A lone phenylalanine stands out in a helical patch rich in leucine and valine on our target, Armadillo repeat-containing protein 8 from rosids. The binder is a nanobody, and each step mutates the best design so far, the parent. All structures and binding effects here are computed; none is measured.

The target, possibly one domain of the protein: MPTSASTHRPEDLLTRLRSANADADAKLKALREVKNQIIGNRTKKLSYIKLGAVPAVVSVLAATADDCSSVLVQSAAALGSFACGFEAGVQAVLRAGAFPHLLRLLSNSNGKVVSQLI

The starting nanobody: QVKLQESGGGLVQPGGSLRLSCASSVPISRFHFMGWYRQAPGKQRELVAGIVRRYGPYYADSVKGRFTISRDDAKNTVFLQMNSLTTEDTAVYYCNAFTIVRGRLYEYWGQGTQVTVSS

This is the structural model for those sequences.
């Protein structure tokens, strides 16, 4: 069992996503790394869900200004990755209240990109 | 032209039930989203429930466990079963649907149906 395997611990990434003081670049990097870790990995998806990752990403999506399109897009992409082929991920995204925020994005200049994830 | 027609609104006592229907003039299988918003006087319109193509049913926290959304593709209709109603559910309920074709959003709204929960 690995005890110190990665510099990108899930708890540290989620702390970054939850931080009011983290800038857009820091959030963007954390979102990409979470997505990279969960793609094709049901065990990692479950671990992140248990740590509250899906609500954390929805909070980033909800708190991000409409003109900060890179963070909005990567938040939506991360949610899509949790849900991809994974019923527990689908339910986590639904329970976290993602859809009012995703639907809002479809009505603005980010709508083309977000439509691919719905 | 796509048309959405709501029905089933009305006056009901607290604790009662209503079933809203939204009939579409086109097959509902073409929509990426079909569902319900509501707007109470002086408040912003809010998403209540919807069927999201890739994700299935969505419910706002305020209605979870009380409202059930369903669809009948043969009738081109989406239903909202509303149970255990309270006065805070009083609003105009609007059917909404959209589709996305090559990145372009095509959005449709019904005219609204009044739901009033009052003693």
């Amino acid at each position: 069992m690995p005890t110190s395997a990665s510099t990108h611990r899930p708890e540290d990434l989620l702390t970054r996503l939850r931080s009011a003081n983290a800038d857009a670049d820091a959030k963007l990097k954390a979102l990409r790394e979470v997505k990279n870790q969960i793609i094709g990995n049901r065990t990692k998806k479950l671990s992140y869900i248990k740590l509250g990752a899906v609500p954390a990403v929805v909070s980033v999506l909800a708190a991000t200004a409409d003109d900060c399109s890179s963070v909005l897009v990567q938040s939506a992409a991360a949610l899509g990755s949790f849900a991809c082929g994974f019923e527990a991920g689908v339910q986590a995204v639904l329970r976290a209240g993602a859809f009012p925020h995703l639907l809002r994005l479809l009505s603005n200049s980010n709508g083309k990109v977000v439509s691919q994830l719905i | 032209q796509v048309k959405l027609q709501e029905s089933g609104g009305g006056l009901v006592q607290p604790g009662g039930s209503l079933r809203l229907s939204c009939a579409s003039s086109v097959p509902i299988s073409r929509f990426h989203f079909m569902g319900w918003y509501r707007q109470a006087p002086g408040k912003q319109r809010e998403l209540v429930a919807g069927i999201v193509r890739r994700y299935g049913p969505y419910y706002a926290d305020s209605v979870k466990g009380r409202f059930t959304i369903s669809r009948d593709d043969a009738k081109n209709t989406v239903f909202l079963q509303m149970n255990s109603l309270t006065t805070e559910d009083t609003a105009v309920y609007y059917c909404n649907a959209f589709t996305i074709v090559r990145g372009r959003l095509y959005e449709y709204w019904g005219q609204g149906t009044q739901v009033t929960v009052s003693s």

Numbering runs sequentially along each chain, not by an antibody scheme.

## Step 1: Phe33Trp

The starting binder has no reliable placement, so Phe33 in CDR1 has no assignable contacts. Any binding penalty from Phe33Trp? Yes, a predicted penalty. The placement stays uncertain, leaving no contacts to explain it.

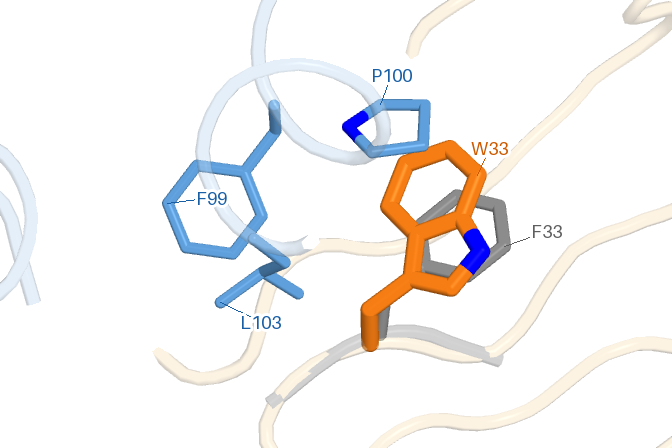
Phe33Trp near target Phe99, Pro100 and Leu103, with the old binder laid onto the new pose (old side chain gray, new orange, target blue). Here and below, any dashes link polar atoms that lie close in one sampled model; the text counts only contacts that most of the models share.

## Step 2: Leu105Thr

The contacts of Leu105 in CDR3 are equally unknown. Does Leu105Thr give the target a stronger partner? Yes, a stronger one in the prediction, and it becomes the parent. The binder now settles with Thr105 against target Leu106, perhaps because a shorter side chain lets the loop approach.

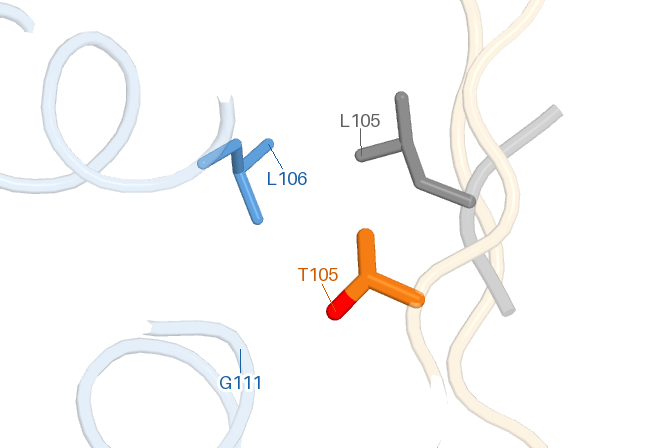
Leu105Thr with target Leu106 and Gly111.

## Step 3: Pro57Ser

Pro57 in CDR2 grazes target Leu94. How does binding shift, if at all, with Pro57Ser? Predicted binding shifts sharply downward, and the placement becomes uncertain. Proline's rigidity may be steadying the loop in this particular parent.

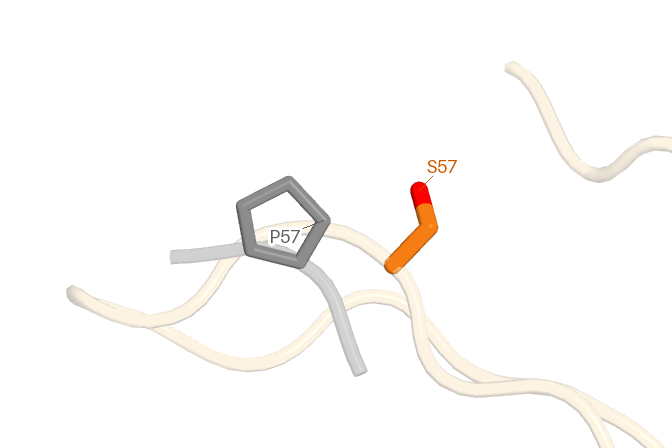
Pro57Ser, with no target residue close enough to draw.

## Step 4: Tyr55Ala

Tyr55 in CDR2 nestles among target Ala83, Val93, Leu94, Phe99 and Leu117, and hydrogen-bonds to the Leu117 backbone. Does Tyr55Ala cost anything? Yes, the predicted penalty is large. No dependable pose remains, probably because a methyl group cannot fill the ring's space.

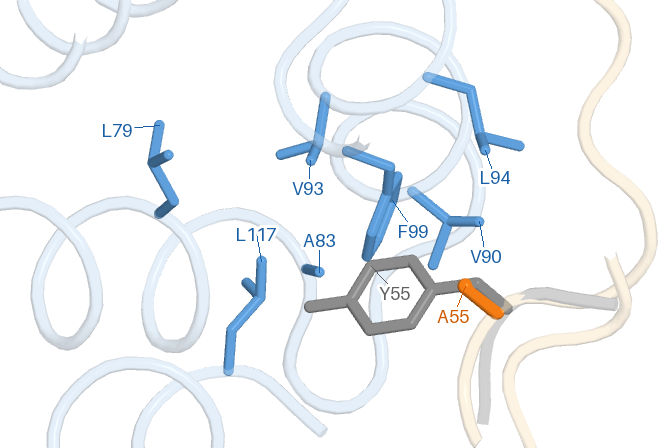
Tyr55Ala laid onto the parent's pose, with target Ala83, Val93, Leu94, Phe99 and Leu117.

## Step 5: Val52Leu

Val52 in CDR2 touches target Phe99 and Ile118. Would Val52Leu make a stronger partner? Yes, a far stronger one by prediction, and the mutation is kept.

Leu52 holds target Phe99 but leaves Ile118. Binder Phe33 joins it on that ring, as does framework Leu47, which leaves target Pro100. Binder Arg54 gains a hydrogen bond to the target's Gln116 backbone, while binder Tyr55 releases target Leu117. The longer side chain seems to reseat the whole interface.

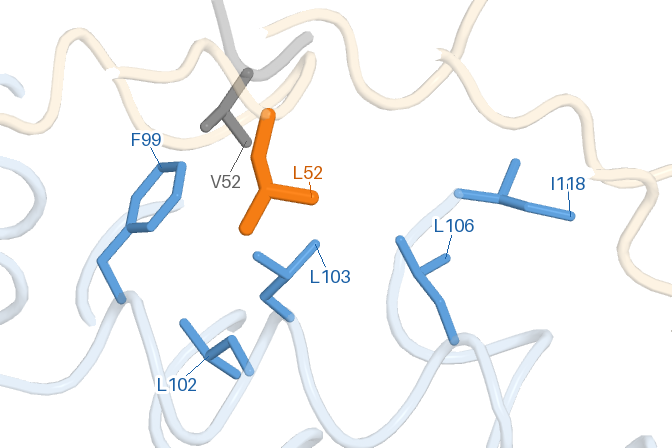
Val52Leu with target Phe99, Leu102, Leu103, Leu106 and Ile118.

## Step 6: Tyr55Phe and Tyr58Trp

Binder Tyr55 now hydrogen-bonds to the target's Gly80 backbone and touches its Ala83, Val93, Phe99 and Leu102. Tyr58, also in CDR2, rests on target Phe99 and Pro100. How does binding respond to Tyr55Phe with Tyr58Trp? Computed binding shifts downward.

Trp58 keeps its neighbors, but Phe55 lacks the hydroxyl for the Gly80 bond and trades target Phe99 for Ile118. Binder Leu52 gains target Leu102, Leu103 and Leu106, yet binder Arg54 loses its Gln116 bond and Ile118 packing, and binder Leu47 leaves Phe99. The lost hydrogen bonds may outweigh the added packing.

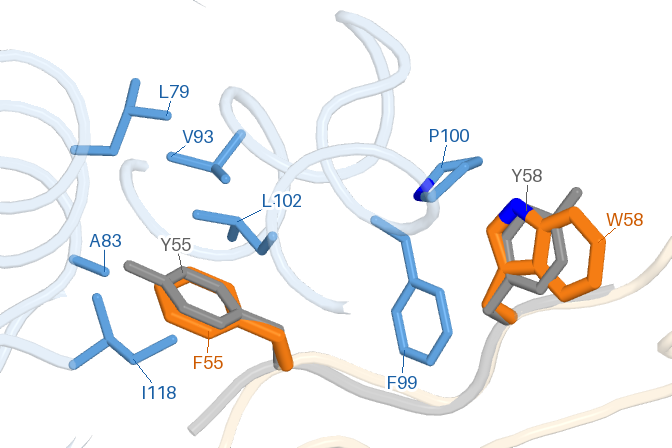
Tyr55Phe and Tyr58Trp with target Ala83, Val93, Phe99, Pro100, Leu102 and Ile118.

## Step 7: Tyr58Trp

Any penalty from Tyr58Trp alone, replacing the ring on target Phe99 and Pro100? Essentially none is predicted, and no bonus either, so the parent stays. Tryptophan keeps both contacts, though binder Leu47 leaves Phe99. This points to Tyr55Phe as the likely source of the previous loss.

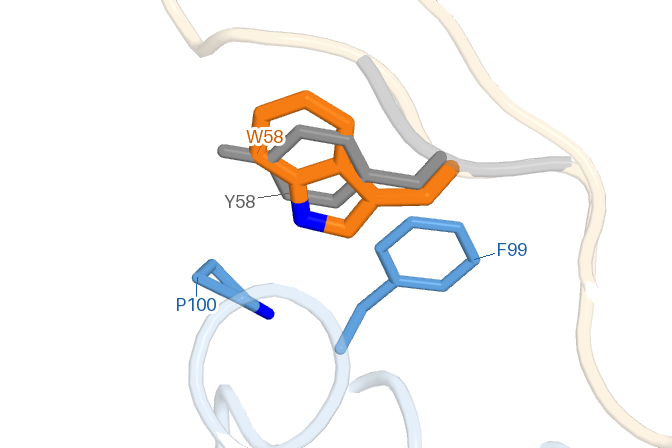
Tyr58Trp with target Phe99 and Pro100.

## Step 8: Pro57Ser and Phe98Lys

Binder Pro57 skims target Leu94, and Phe98 in CDR3 lies on target Leu103 and Leu106. Do Pro57Ser and Phe98Lys together give a stronger partner? Yes, a stronger predicted partner, and both carry forward.

Ser57 brushes target Leu94 and Phe99, and Lys98 keeps both leucines, presumably through its hydrocarbon stem. Binder Leu52 and Ile100 gain target Leu117, while binder Tyr55 leaves Phe99. Serine alone hurt an earlier parent, but neither mutation is isolated in this one, so the credit cannot be divided.

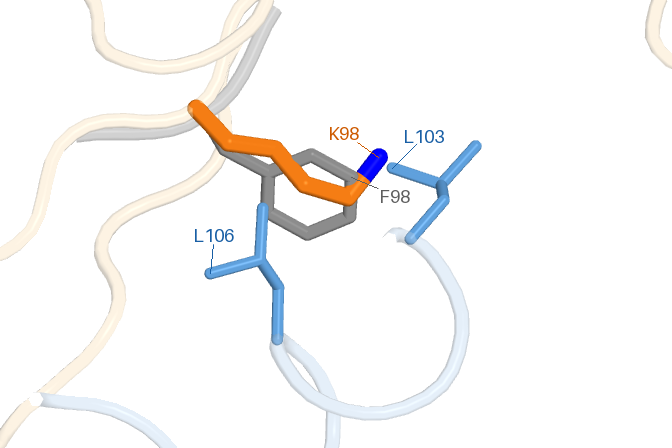
Phe98Lys with target Leu103 and Leu106.

## Step 9: Leu52Ile

Binder Leu52 sits against target Phe99 and Leu117. Does Leu52Ile shift binding? It shifts downward in the model. Isoleucine keeps both contacts and adds target Leu102 and Leu103, so contacts alone do not explain the loss. Branching near the backbone, as in valine, may fit less comfortably.

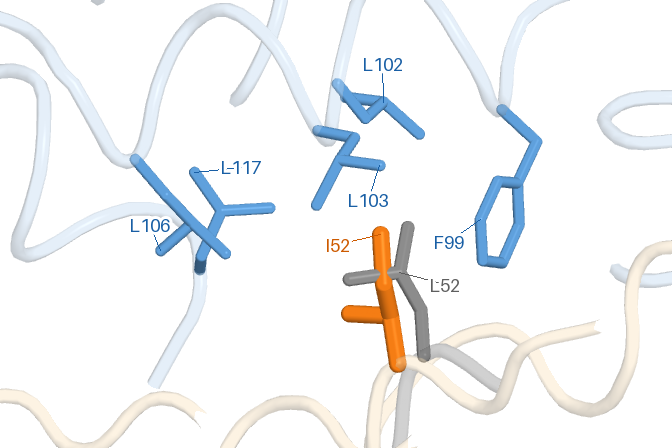
Leu52Ile with target Phe99, Leu102, Leu103, Leu106 and Leu117.

## Step 10: Tyr58Val

Binder Tyr58 covers target Phe99 and Pro100. Is there a price for Tyr58Val? Yes, a steep one in predicted binding. Valine reaches only Phe99, and binder Leu52 loses target Leu117. Spanning both residues probably takes a broad ring.

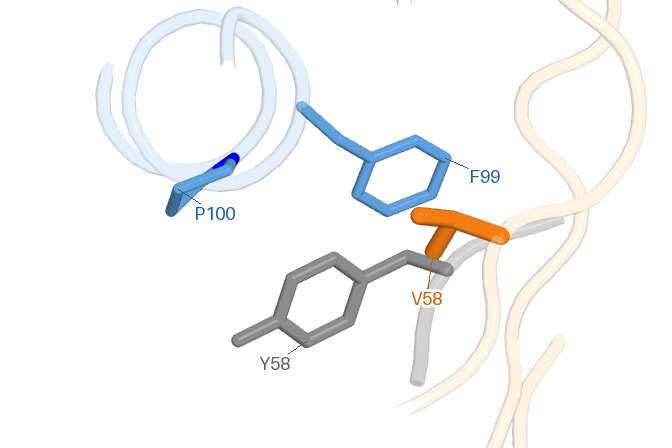
Tyr58Val with target Phe99 and Pro100.

## Step 11: Tyr55Asn

Binder Tyr55 bonds to target Gly80 and leans on Ala83, Val93 and Leu102. Is the Tyr55Asn variant a stronger partner? No, it is predicted to be far weaker. Asparagine keeps only Leu102, which binder Leu52 also picks up. Binder Leu52 and Ile100 lose target Leu117, and binder Arg54 loses its Gln116 bond. A polar group without the ring's reach seems insufficient.

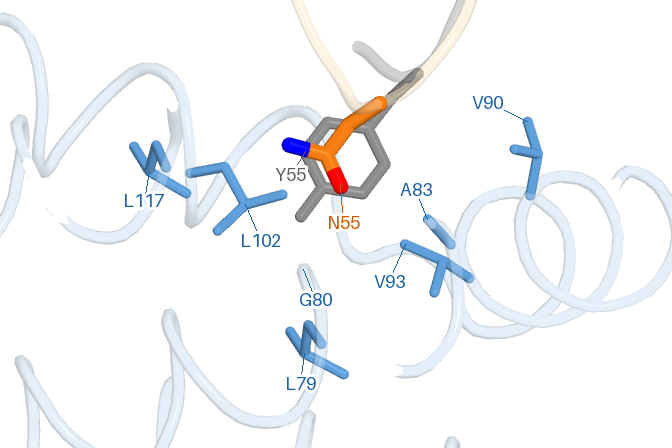
Tyr55Asn with target Gly80, Ala83, Val93 and Leu102.

## Step 12: Gly50His

Gly50 in CDR2 only just meets target Phe99. Which way, if any, does Gly50His move binding? Far downward, by prediction. The binder has no convincing placement, plausibly because histidine takes up room that Phe99 needs.

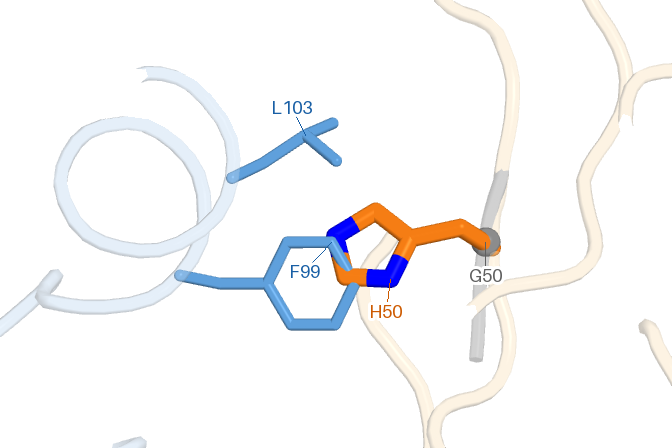
Gly50His laid onto the parent's pose, with target Phe99 and Leu103.

## Step 13: Arg54Glu

Arg54 in CDR2 hydrogen-bonds to the target backbone at Gly80, Gln116 and Ile118, and lies along Leu117 and Ile118. Any penalty from Arg54Glu? Yes, a heavy computed penalty.

Glutamate merely grazes target Ala83 and Val90. Binder Tyr55 loses target Gly80 and Ala83, and binder Leu52 swaps target Leu117 for Leu102. Arginine can donate hydrogen bonds to backbone carbonyls and negatively charged glutamate cannot, which likely explains the drop.

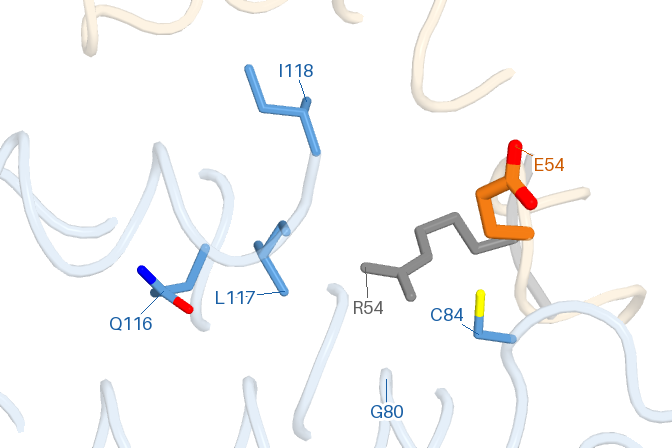
Arg54Glu with target Gly80, Cys84, Gln116, Leu117 and Ile118.

## Step 14: Tyr55Asp

Binder Tyr55 still engages target Gly80, Ala83, Val93 and Leu102. Does Tyr55Asp offer the target a stronger partner? No, a much weaker one is predicted, with no settled pose. Burying a short, charged side chain among nonpolar ones is probably costly.

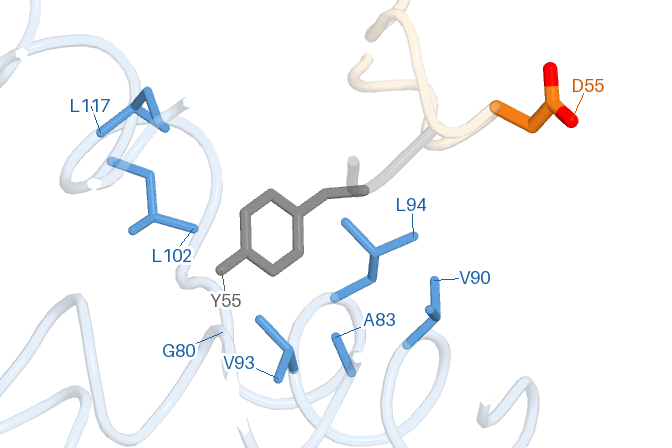
Tyr55Asp laid onto the parent's pose, with target Gly80, Ala83, Val93 and Leu102.

## Step 15: His32Gln

His32 in CDR1 rests against target Ile118. How does binding shift with His32Gln? Predicted binding hardly moves, and the parent stays. Glutamine brushes target Leu117 and Ile118, binder Tyr55 adds packing against Gly80, and binder Leu52 loses Leu117. The histidine contact appears to contribute little.

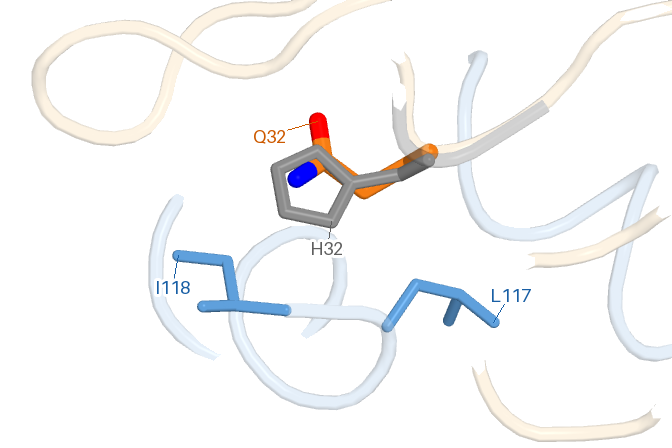
His32Gln with target Leu117 and Ile118.

## Step 16: Tyr55Lys and Tyr58Phe

Binder Tyr55 meets target Gly80, Ala83, Val93 and Leu102, while binder Tyr58 meets target Phe99 and Pro100. Any cost from Tyr55Lys with Tyr58Phe? Yes, a large predicted cost, and no trustworthy pose. Earlier steps make lysine the likelier cause, though neither mutation is tested alone.

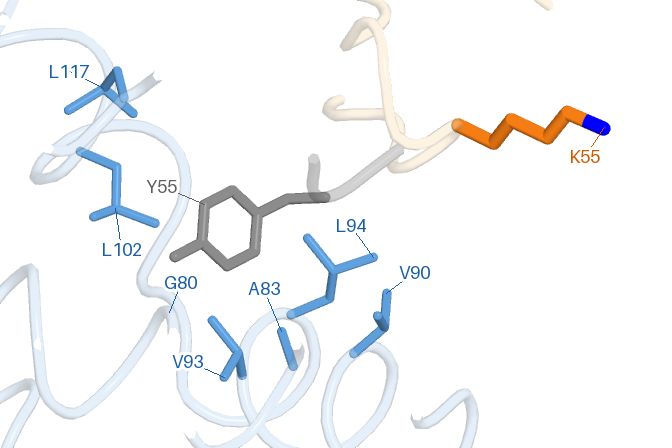
Tyr55Lys laid onto the parent's pose, with target Gly80, Ala83, Val93 and Leu102.

## Step 17: Leu52Phe

Binder Leu52 contacts target Phe99 and Leu117. Would Leu52Phe make a stronger partner? No, a far weaker one in the model. The ring keeps both and adds target Leu102 and Leu106, but the binder's Arg54 loses packing on Ile118, its Tyr55 loses the Gly80 bond and its Ile100 leaves Leu117. The extra bulk may lever these residues away.

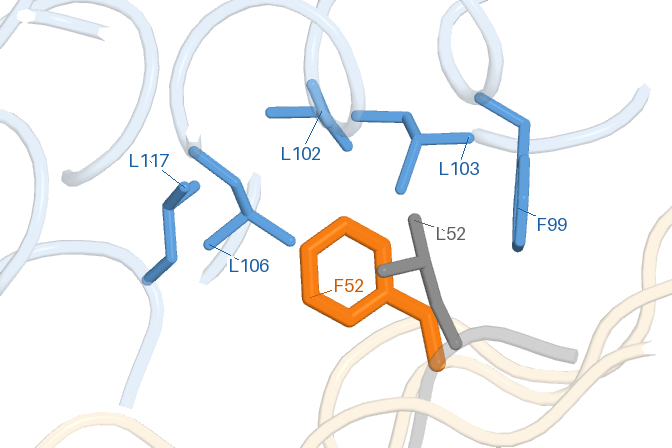
Leu52Phe with target Phe99, Leu102, Leu103, Leu106 and Leu117.

## What this target wants

The best design comes from step 8 and carries Val52Leu, Pro57Ser, Phe98Lys and Leu105Thr. It has a confidently modelled interface and is predicted to bind far better than the start.

Its sequence: QVKLQESGGGLVQPGGSLRLSCASSVPISRFHFMGWYRQAPGKQRELVAGILRRYGSYYADSVKGRFTISRDDAKNTVFLQMNSLTTEDTAVYYCNAKTIVRGRTYEYWGQGTQVTVSS

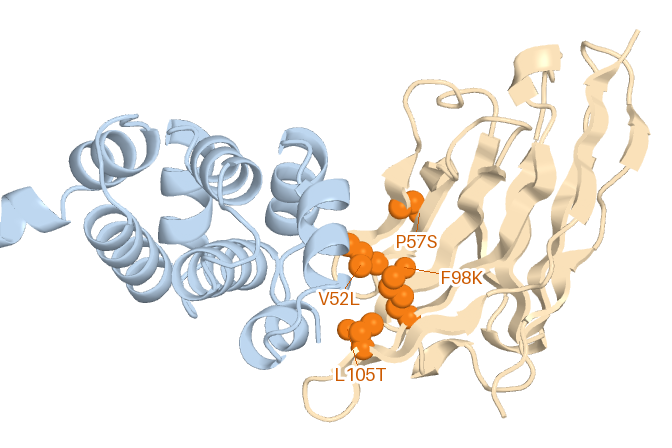
The final complex, target pale blue and binder pale orange, with side chains that differ from the start as orange spheres.

The predictions favor a binder that surrounds target Phe99 with nonpolar side chains and hydrogen-bonds to the nearby backbone. CDR2 does much of this work. Leucine fits best of the residues tried at position 52, and a broad ring, tyrosine or tryptophan, suits 58. Arg54 supplies backbone hydrogen bonds, while Tyr55 pairs a ring for packing with a hydroxyl for target Gly80.

Binder Phe33 and Leu47 complete the surroundings of Phe99. In CDR3, Lys98, Ile100 and Thr105 gather around target Leu106, with the threonine also bonding to its backbone. Binder position 32 tolerates glutamine, and the effect of serine at 57 remains unresolved.

The predictions argue against bulk at binder position 50, valine, isoleucine or phenylalanine at 52, glutamate at 54, a small side chain at 58, and every replacement tried for Tyr55. They favor a snug fit that preserves the backbone hydrogen bonds over simply touching more of the target's leucines.